Student: An exposed aspartate sits beside a hydrophobic patch on our target, an Lsr2 family protein from Corynebacterium. The target sequence is: MIRMARREITQIYDDLDDKPLQETDVHVIRFSIDGSSYVMDVSKENCEKFRNAIVEFIDKARPESISARHLPNQKYNAKDVREWAQARGYEVAVRGKLSRKLIDDYLAANTN

The starting design, an 80-residue minibinder, is: SDIFERFAYILYQFVINNKDYKSEDVIILGRALAKRKGLKFEAEPYDENDFYIYVKKGNYELDLYFEDDDINAEILDLSQ

Co-folded model of the target and the binder:
């Protein structure tokens, strides 16, 4: 009698070229064409192929409903924070991440 | 400028329409768009949730900061 341990695994394949995908290489593409929706699992390379093919149209297209999505609600402008901080002697890089403390100090000083 | 504003807007639209987005997916879209528009593109992951995108045209650079559901933009004059 032969005993074997058995496990089921899910193997995801690239829908464009049928190659097996590592779990960390799986990219999901969802898109709709005139009301028909599709989903694909693809490698990073094939995701890039799709994005490169579609950006020409995205760049020139009008959003169907621009008011249906809001721009992020920003509590501050990074330039204003840097100028405020420099005037007060903070060490602030000319670009890059603003510390949370600096942002919080700015907001506390510039809101009632 | 209009080119930087359009670039930022397209990436913002992707982020707000895809709540479970991965930073890599934003970077792939941004790189493809930058290539089409002739912009020099860089991206920097800073930790699990934060990343930055930089695009340059001439002496101007757009910096995009994606941090904890916040998106901030800054335009720099690099000629200084």

How do they meet?

Tutor: Every structure and outcome here is computed, not measured in an assay. That aspartate, Asp59, forms salt bridges with binder Arg6 and Lys37, while the binder's helices cover target Val55 and Ile58. The binder's sheet faces a basic stretch of the target that includes Arg95 and Lys97. Each variant puts swaps into the current lead, initially this starting design.

Student: Which direction does binding move with I10S/D25H/L76Q?

Tutor: Sharply downward, in the prediction. Originally, binder Ile10 rests on target Ile58, Asp25 hydrogen-bonds to target His27, and Leu76 lies against target Arg95. The variant cannot be placed reliably. Making two hydrophobic contacts polar may be costly, but no single swap can be blamed.

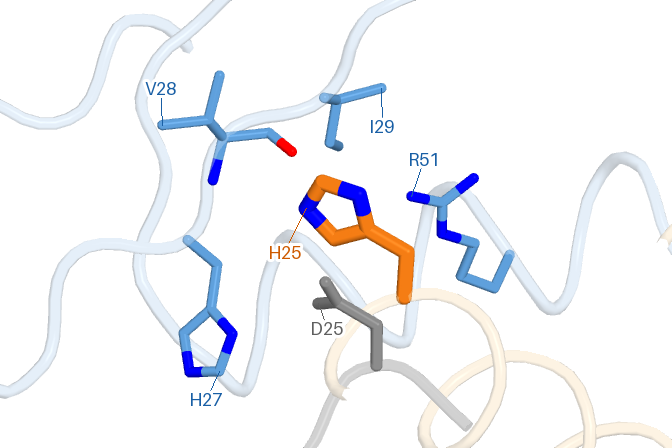
D25H near target His27 and Arg51, with the old side chain gray, the new one orange and target residues blue. Each close-up shows one of several predicted models, with close polar atoms joined by dashes; the text counts only contacts that most of the models share.

Student: Is binding impaired by I28M/D63H?

Tutor: No, it's predicted to be preserved. On the second helix, Met28 keeps isoleucine's contacts with target Cys47, Glu48 and Arg51 and adds Lys44. In the sheet, His63 touches target Arg95 without aspartate's salt bridge. Gains and losses may cancel, and neither swap is kept.

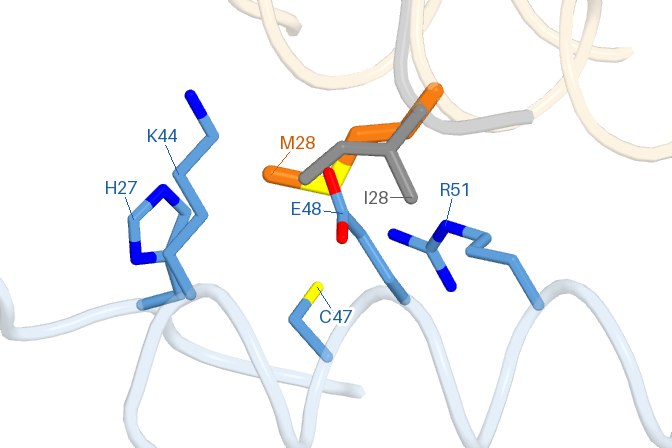
I28M beside target Lys44, Cys47, Glu48 and Arg51.

Student: Does L33Y/D50W/E61Q lose or gain affinity relative to the current lead?

Tutor: Neither, as modelled. Binder Tyr33 keeps leucine's packing and adds a hydrogen bond to target Asp59. Trp50 reaches target Lys97 and Arg100, where aspartate has no steady partner, but Gln61 gives up the salt bridge to target Arg95. The starting design stays.

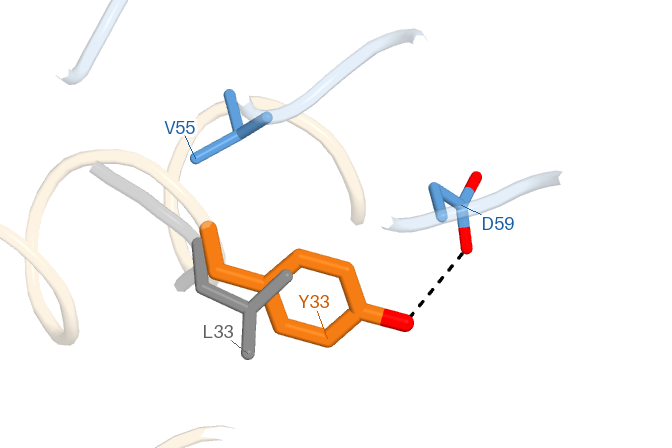
L33Y beside target Val55 and Asp59.

Student: Which way does binding move with Q13E?

Tutor: Nowhere; the prediction stays flat. This first-helix position only grazes the target, at Arg69 before and Ala68 after, so its charge probably matters little. The swap is dropped.

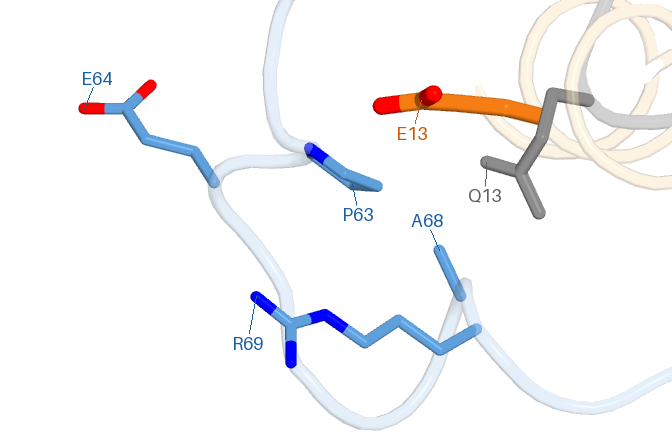
Q13E near target Ala68 and Arg69.

Student: Is binding impaired by N17E/A32R?

Tutor: Yes, severely in the prediction, which finds no trustworthy arrangement. Binder Asn17 has no steady contact, but Ala32 nestles against target Arg51, Asn52 and Val55. An arginine there plausibly crowds the helix and repels target Arg51, though its effect isn't isolated.

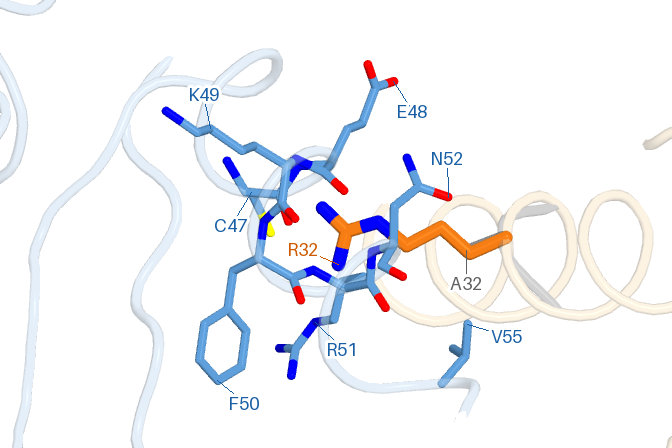
A32R, laid onto the earlier design's pose, near target Arg51, Asn52 and Val55.

Student: Does K22V/E74Y lose or gain affinity?

Tutor: Neither gain nor loss is predicted, so the current lead stands. Loop residue 22 loses a faint touch on target Val26. Binder Glu74's salt bridge to target Arg82 gives way to tyrosine packing on target Tyr76, Ile103 and Leu107 and hydrogen-bonding to Asp104. The binder shifts, apparently into a comparable fit.

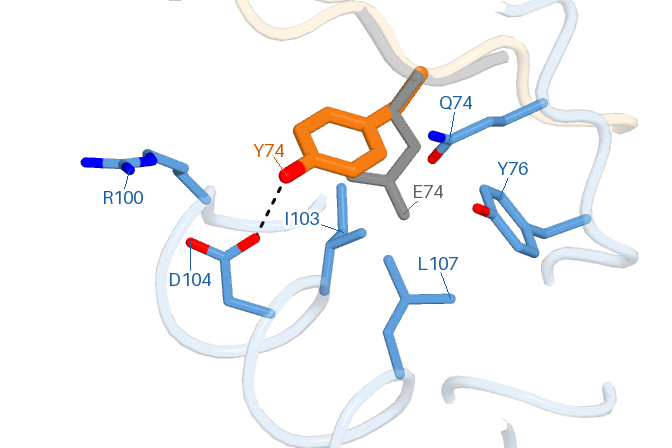
E74Y near target Tyr76, Ile103, Asp104 and Leu107, with the old binder laid onto the new pose.

Student: Where does binding go with I16L/D70A/L76F?

Tutor: It stays level, as computed. Binder Leu16 and Ala70 make new contacts with target Leu71 and Tyr76, respectively, and Phe76 leans on target Arg95 as leucine does. The extra packing brings no clear benefit and isn't carried forward.

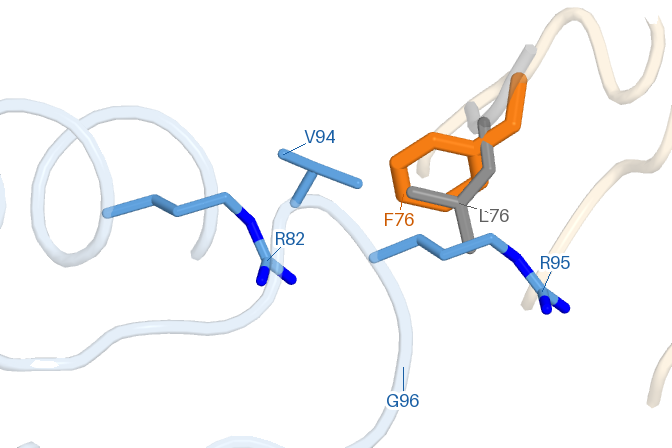
L76F near target Val94 and Arg95.

Student: Is binding impaired by K37W/Y52S?

Tutor: Not at all; predicted binding is enhanced, and this becomes the current lead. On the second helix, Trp37 replaces lysine's salt bridge to target Asp59 with a hydrogen bond while still packing there. Ser52 largely lets go of target Lys97, which binder Tyr46 and Asp50 now contact. Tryptophan offers a broad ring with a donor, and serine may make room for its neighbours; either could explain the gain.

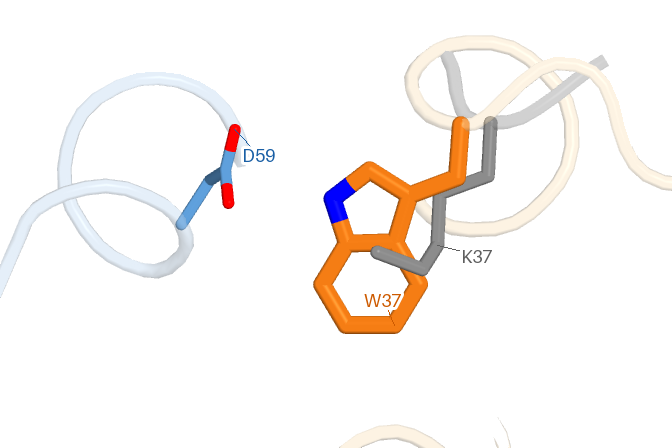
K37W beside target Asp59.

Student: Does R6V/N72S lose or gain affinity against that lead?

Tutor: It loses a great deal of predicted affinity, and no dependable pose emerges. Binder Arg6 holds target Asp59 by both charge and backbone, which valine cannot do. Binder Asn72 hydrogen-bonds to target Gln74 and the Tyr76 backbone, perhaps beyond serine's reach. Either loss could be responsible.

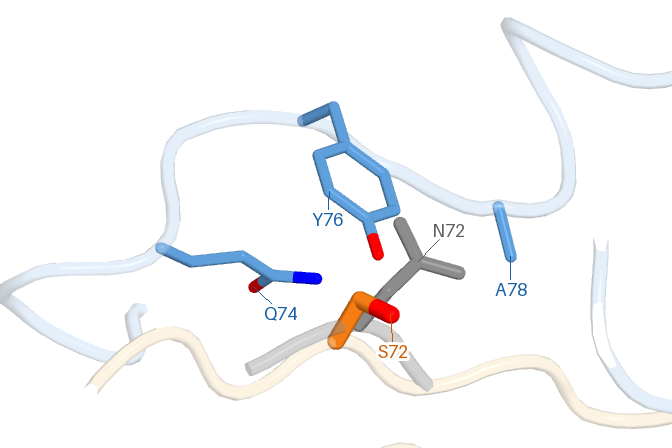
N72S near target Gln74, Tyr76 and Ala78.

Student: Which direction does binding move with E61Q alone?

Tutor: Downward, by prediction, so Glu61 stays. Neutral glutamine loses the salt bridge to target Arg95, and binder Ala73's backbone bond to target Gln74 also goes. The same swap appears in an earlier variant that holds level, where its companions or the different background may mask the cost.

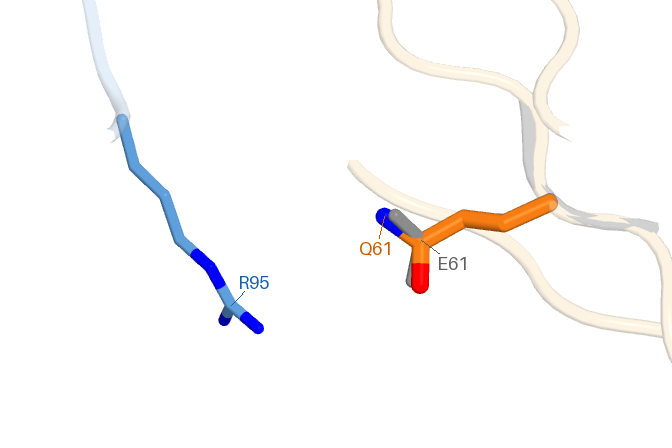
E61Q near target Arg95.

Student: Is binding impaired by L76R?

Tutor: No, it's predicted to improve, and Arg76 joins the current lead. Like leucine, this fourth-strand arginine lies against target Arg95, despite bringing two positive charges together. That contact doesn't explain the gain. New hydrogen bonds from binder Asp25 to target His27 and binder Tyr65 to target Arg82 may contribute.

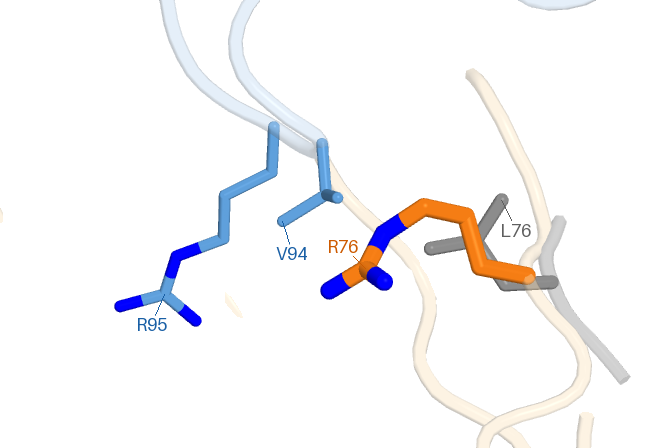
L76R beside target Val94 and Arg95.

Student: Does L29F/R36H lose or gain affinity?

Tutor: It gains predicted affinity, and both swaps are kept. Binder Leu29 hardly reaches the target helix, whereas Phe29 settles onto its Arg51, Val55 and Ile58. His36 exchanges arginine's salt bridge with target Asp59 for a hydrogen bond and removes a like charge near target Lys60. Better filling and less repulsion are both plausible.

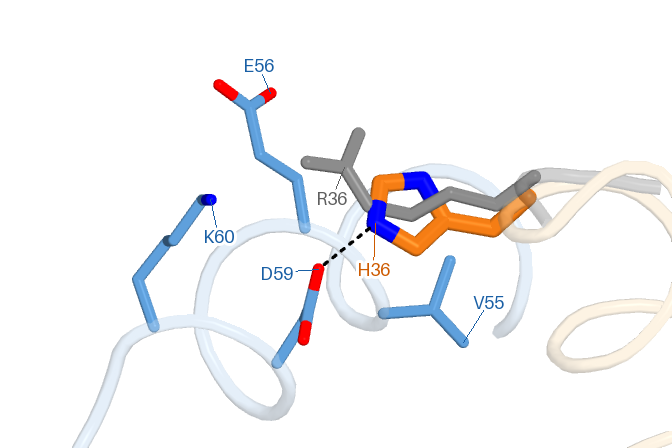
R36H beside target Val55, Glu56, Asp59 and Lys60.

Student: Which way does binding move with A32L?

Tutor: Steeply downward, as modelled. Leucine keeps alanine's contacts with target Arg51 and Asn52 and adds Glu48. However, binder Ile28 comes off target Cys47 and Arg51, and binder Phe29 off target Val55. The larger side chain seems to wedge the helices apart, which also fits the variant with arginine here.

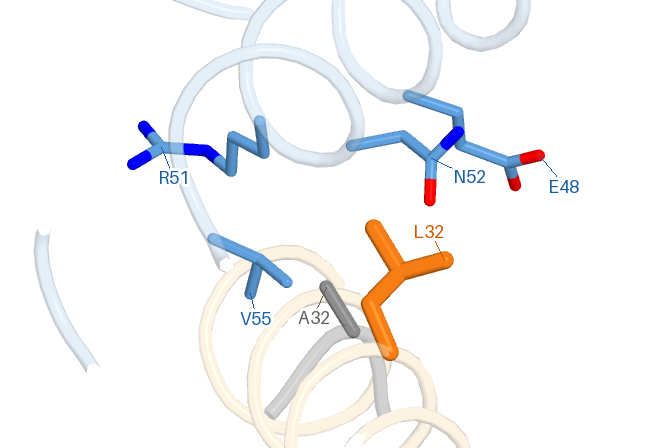
A32L beside target Glu48, Arg51, Asn52 and Val55.

Student: Is binding impaired by W37K/Y54F?

Tutor: Yes, predicted binding is impaired. Lys37 restores the salt bridge to target Asp59 in place of tryptophan's hydrogen bond, while Phe54 lies on target Arg95 as tyrosine does. Two comparisons now point toward tryptophan at 37, but each includes a second swap, so the missing hydroxyl could matter here.

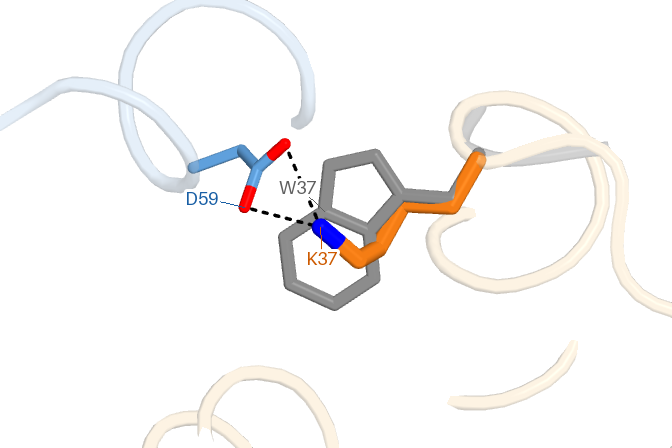
W37K beside target Asp59.

Student: Does D50E/D70E/I71M lose or gain affinity?

Tutor: It gains, by prediction, and all three enter the current lead. Glu50 keeps the salt bridge to target Lys97. Glu70, one carbon longer than the unengaged aspartate, forms a new one with target Lys75. Met71 loosens isoleucine's contact with target Leu71 and Pro72. The added charge pair is an appealing explanation, though it isn't tested alone.

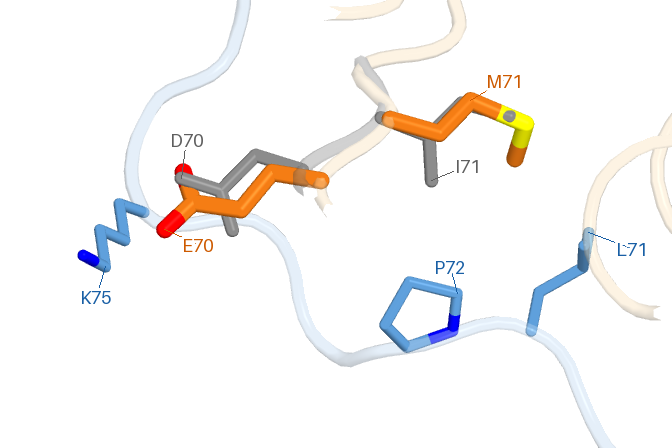
I71M and D70E near target Leu71, Pro72 and Lys75.

Student: Where does binding go with H36M/Y65D?

Tutor: Far downward, as computed. Met36 still covers target Val55 and Glu56 but loses histidine's packing and hydrogen bond with Asp59. Asp65 still touches target Lys97, with much less surface than tyrosine offers, and binder Asn72 loses its bond to the backbone of target Tyr76. Both halves of the interface may suffer.

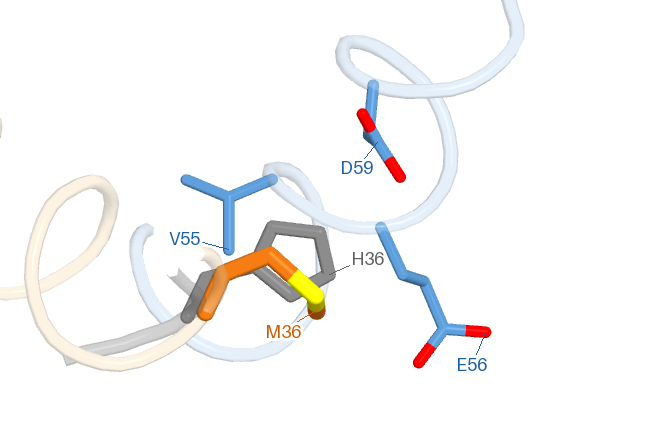
H36M beside target Val55, Glu56 and Asp59.

Student: Is binding impaired by Y46R/E61R?

Tutor: Yes, heavily, in the prediction. Binder Tyr46 normally lies on target Lys97 and bonds to its backbone, while Glu61 pairs with target Arg95. Neither arginine finds a steady partner, the binder shifts, and its Glu42 and Glu50 lose their salt bridges too. This basic loop probably repels positive charge at these positions.

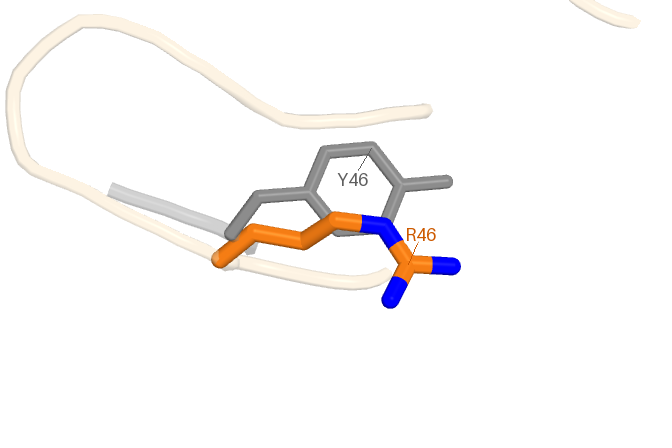
Y46R, with the old binder laid onto the new pose and no target residue close enough to draw.

Student: Does N17E/H36D/E67V lose or gain affinity?

Tutor: It loses substantially, as modelled, and the pose moves. Binder position 17 remains unengaged, Asp36 only brushes target Asp59, and Val67 forfeits glutamate's salt bridge to target Arg100. Replacing histidine with an acid beside target Glu56 and Asp59 is a likely source of trouble.

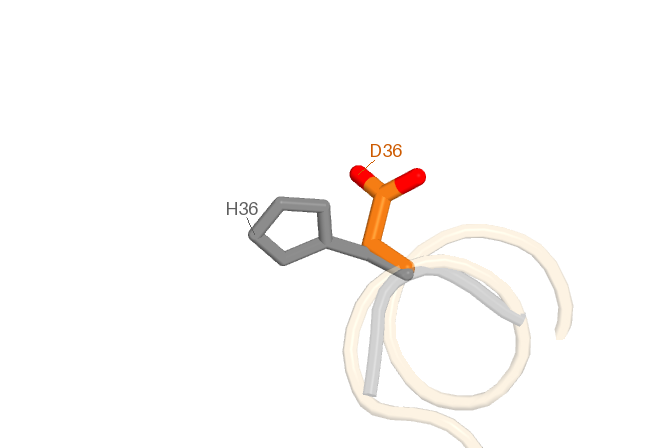
H36D, with the old binder laid onto the new pose and no target residue close enough to draw.

Student: Which direction does binding move with E67N?

Tutor: Nowhere; predicted binding stays flat, and the swap isn't kept. Asparagine also loses the bridge to target Arg100, so that pair looks dispensable. This strengthens the suspicion of H36D in the previous variant, without clearing valine or N17E.

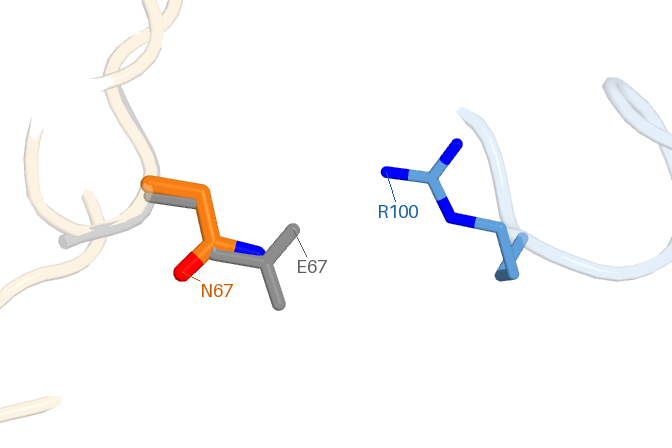
E67N near target Arg100.

Student: Which design comes out best overall?

Tutor: The one carrying L29F/R36H/K37W/D50E/Y52S/D70E/I71M/L76R. It is predicted to bind far better than the start, with a confidently modelled interface. Its sequence is: SDIFERFAYILYQFVINNKDYKSEDVIIFGRALAKHWGLKFEAEPYDENEFSIYVKKGNYELDLYFEDDEMNAEIRDLSQ

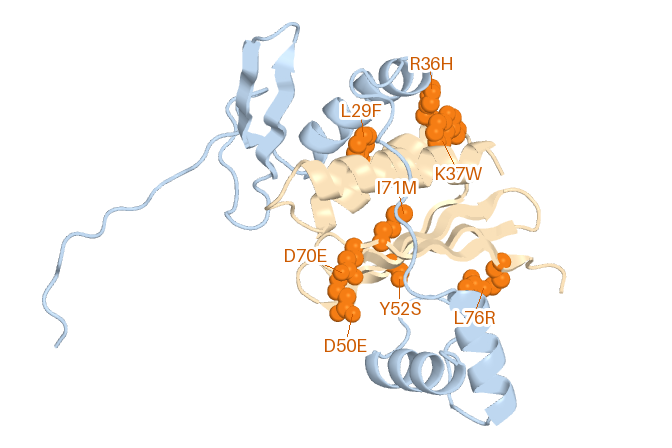
The final complex, with the target pale blue, the binder pale orange and side chains that differ from the start as orange spheres.

Student: So what does this target want from a binder?

Tutor: Along the target helix, the predictions favor snug hydrophobic packing from binder Ile10, Ile28, Phe29 and Leu33, with a small alanine at 32. Around target Asp59, they favor hydrogen-bond donors that also offer charge or a ring: binder Arg6, His36 and Trp37.

On the sheet, they favor acids that reach the target's bases: Glu61 for target Arg95, Glu50 for target Lys97 and Glu70 for target Lys75. Binder tyrosines 46, 54 and 65 line the basic loop, and Asn72 holds the backbone of target Tyr76. Arginine beats leucine at binder position 76, so charge matching alone isn't a complete guide.

Single swaps support Ala32, Glu61 and Arg76; the rest is inferred from contacts and combined swaps. The predictions argue against bulk at 32, an acid or a purely hydrophobic side chain at 36, stripping the polar contacts from 6 and 72 together, and neutralizing or reversing the charge at 61.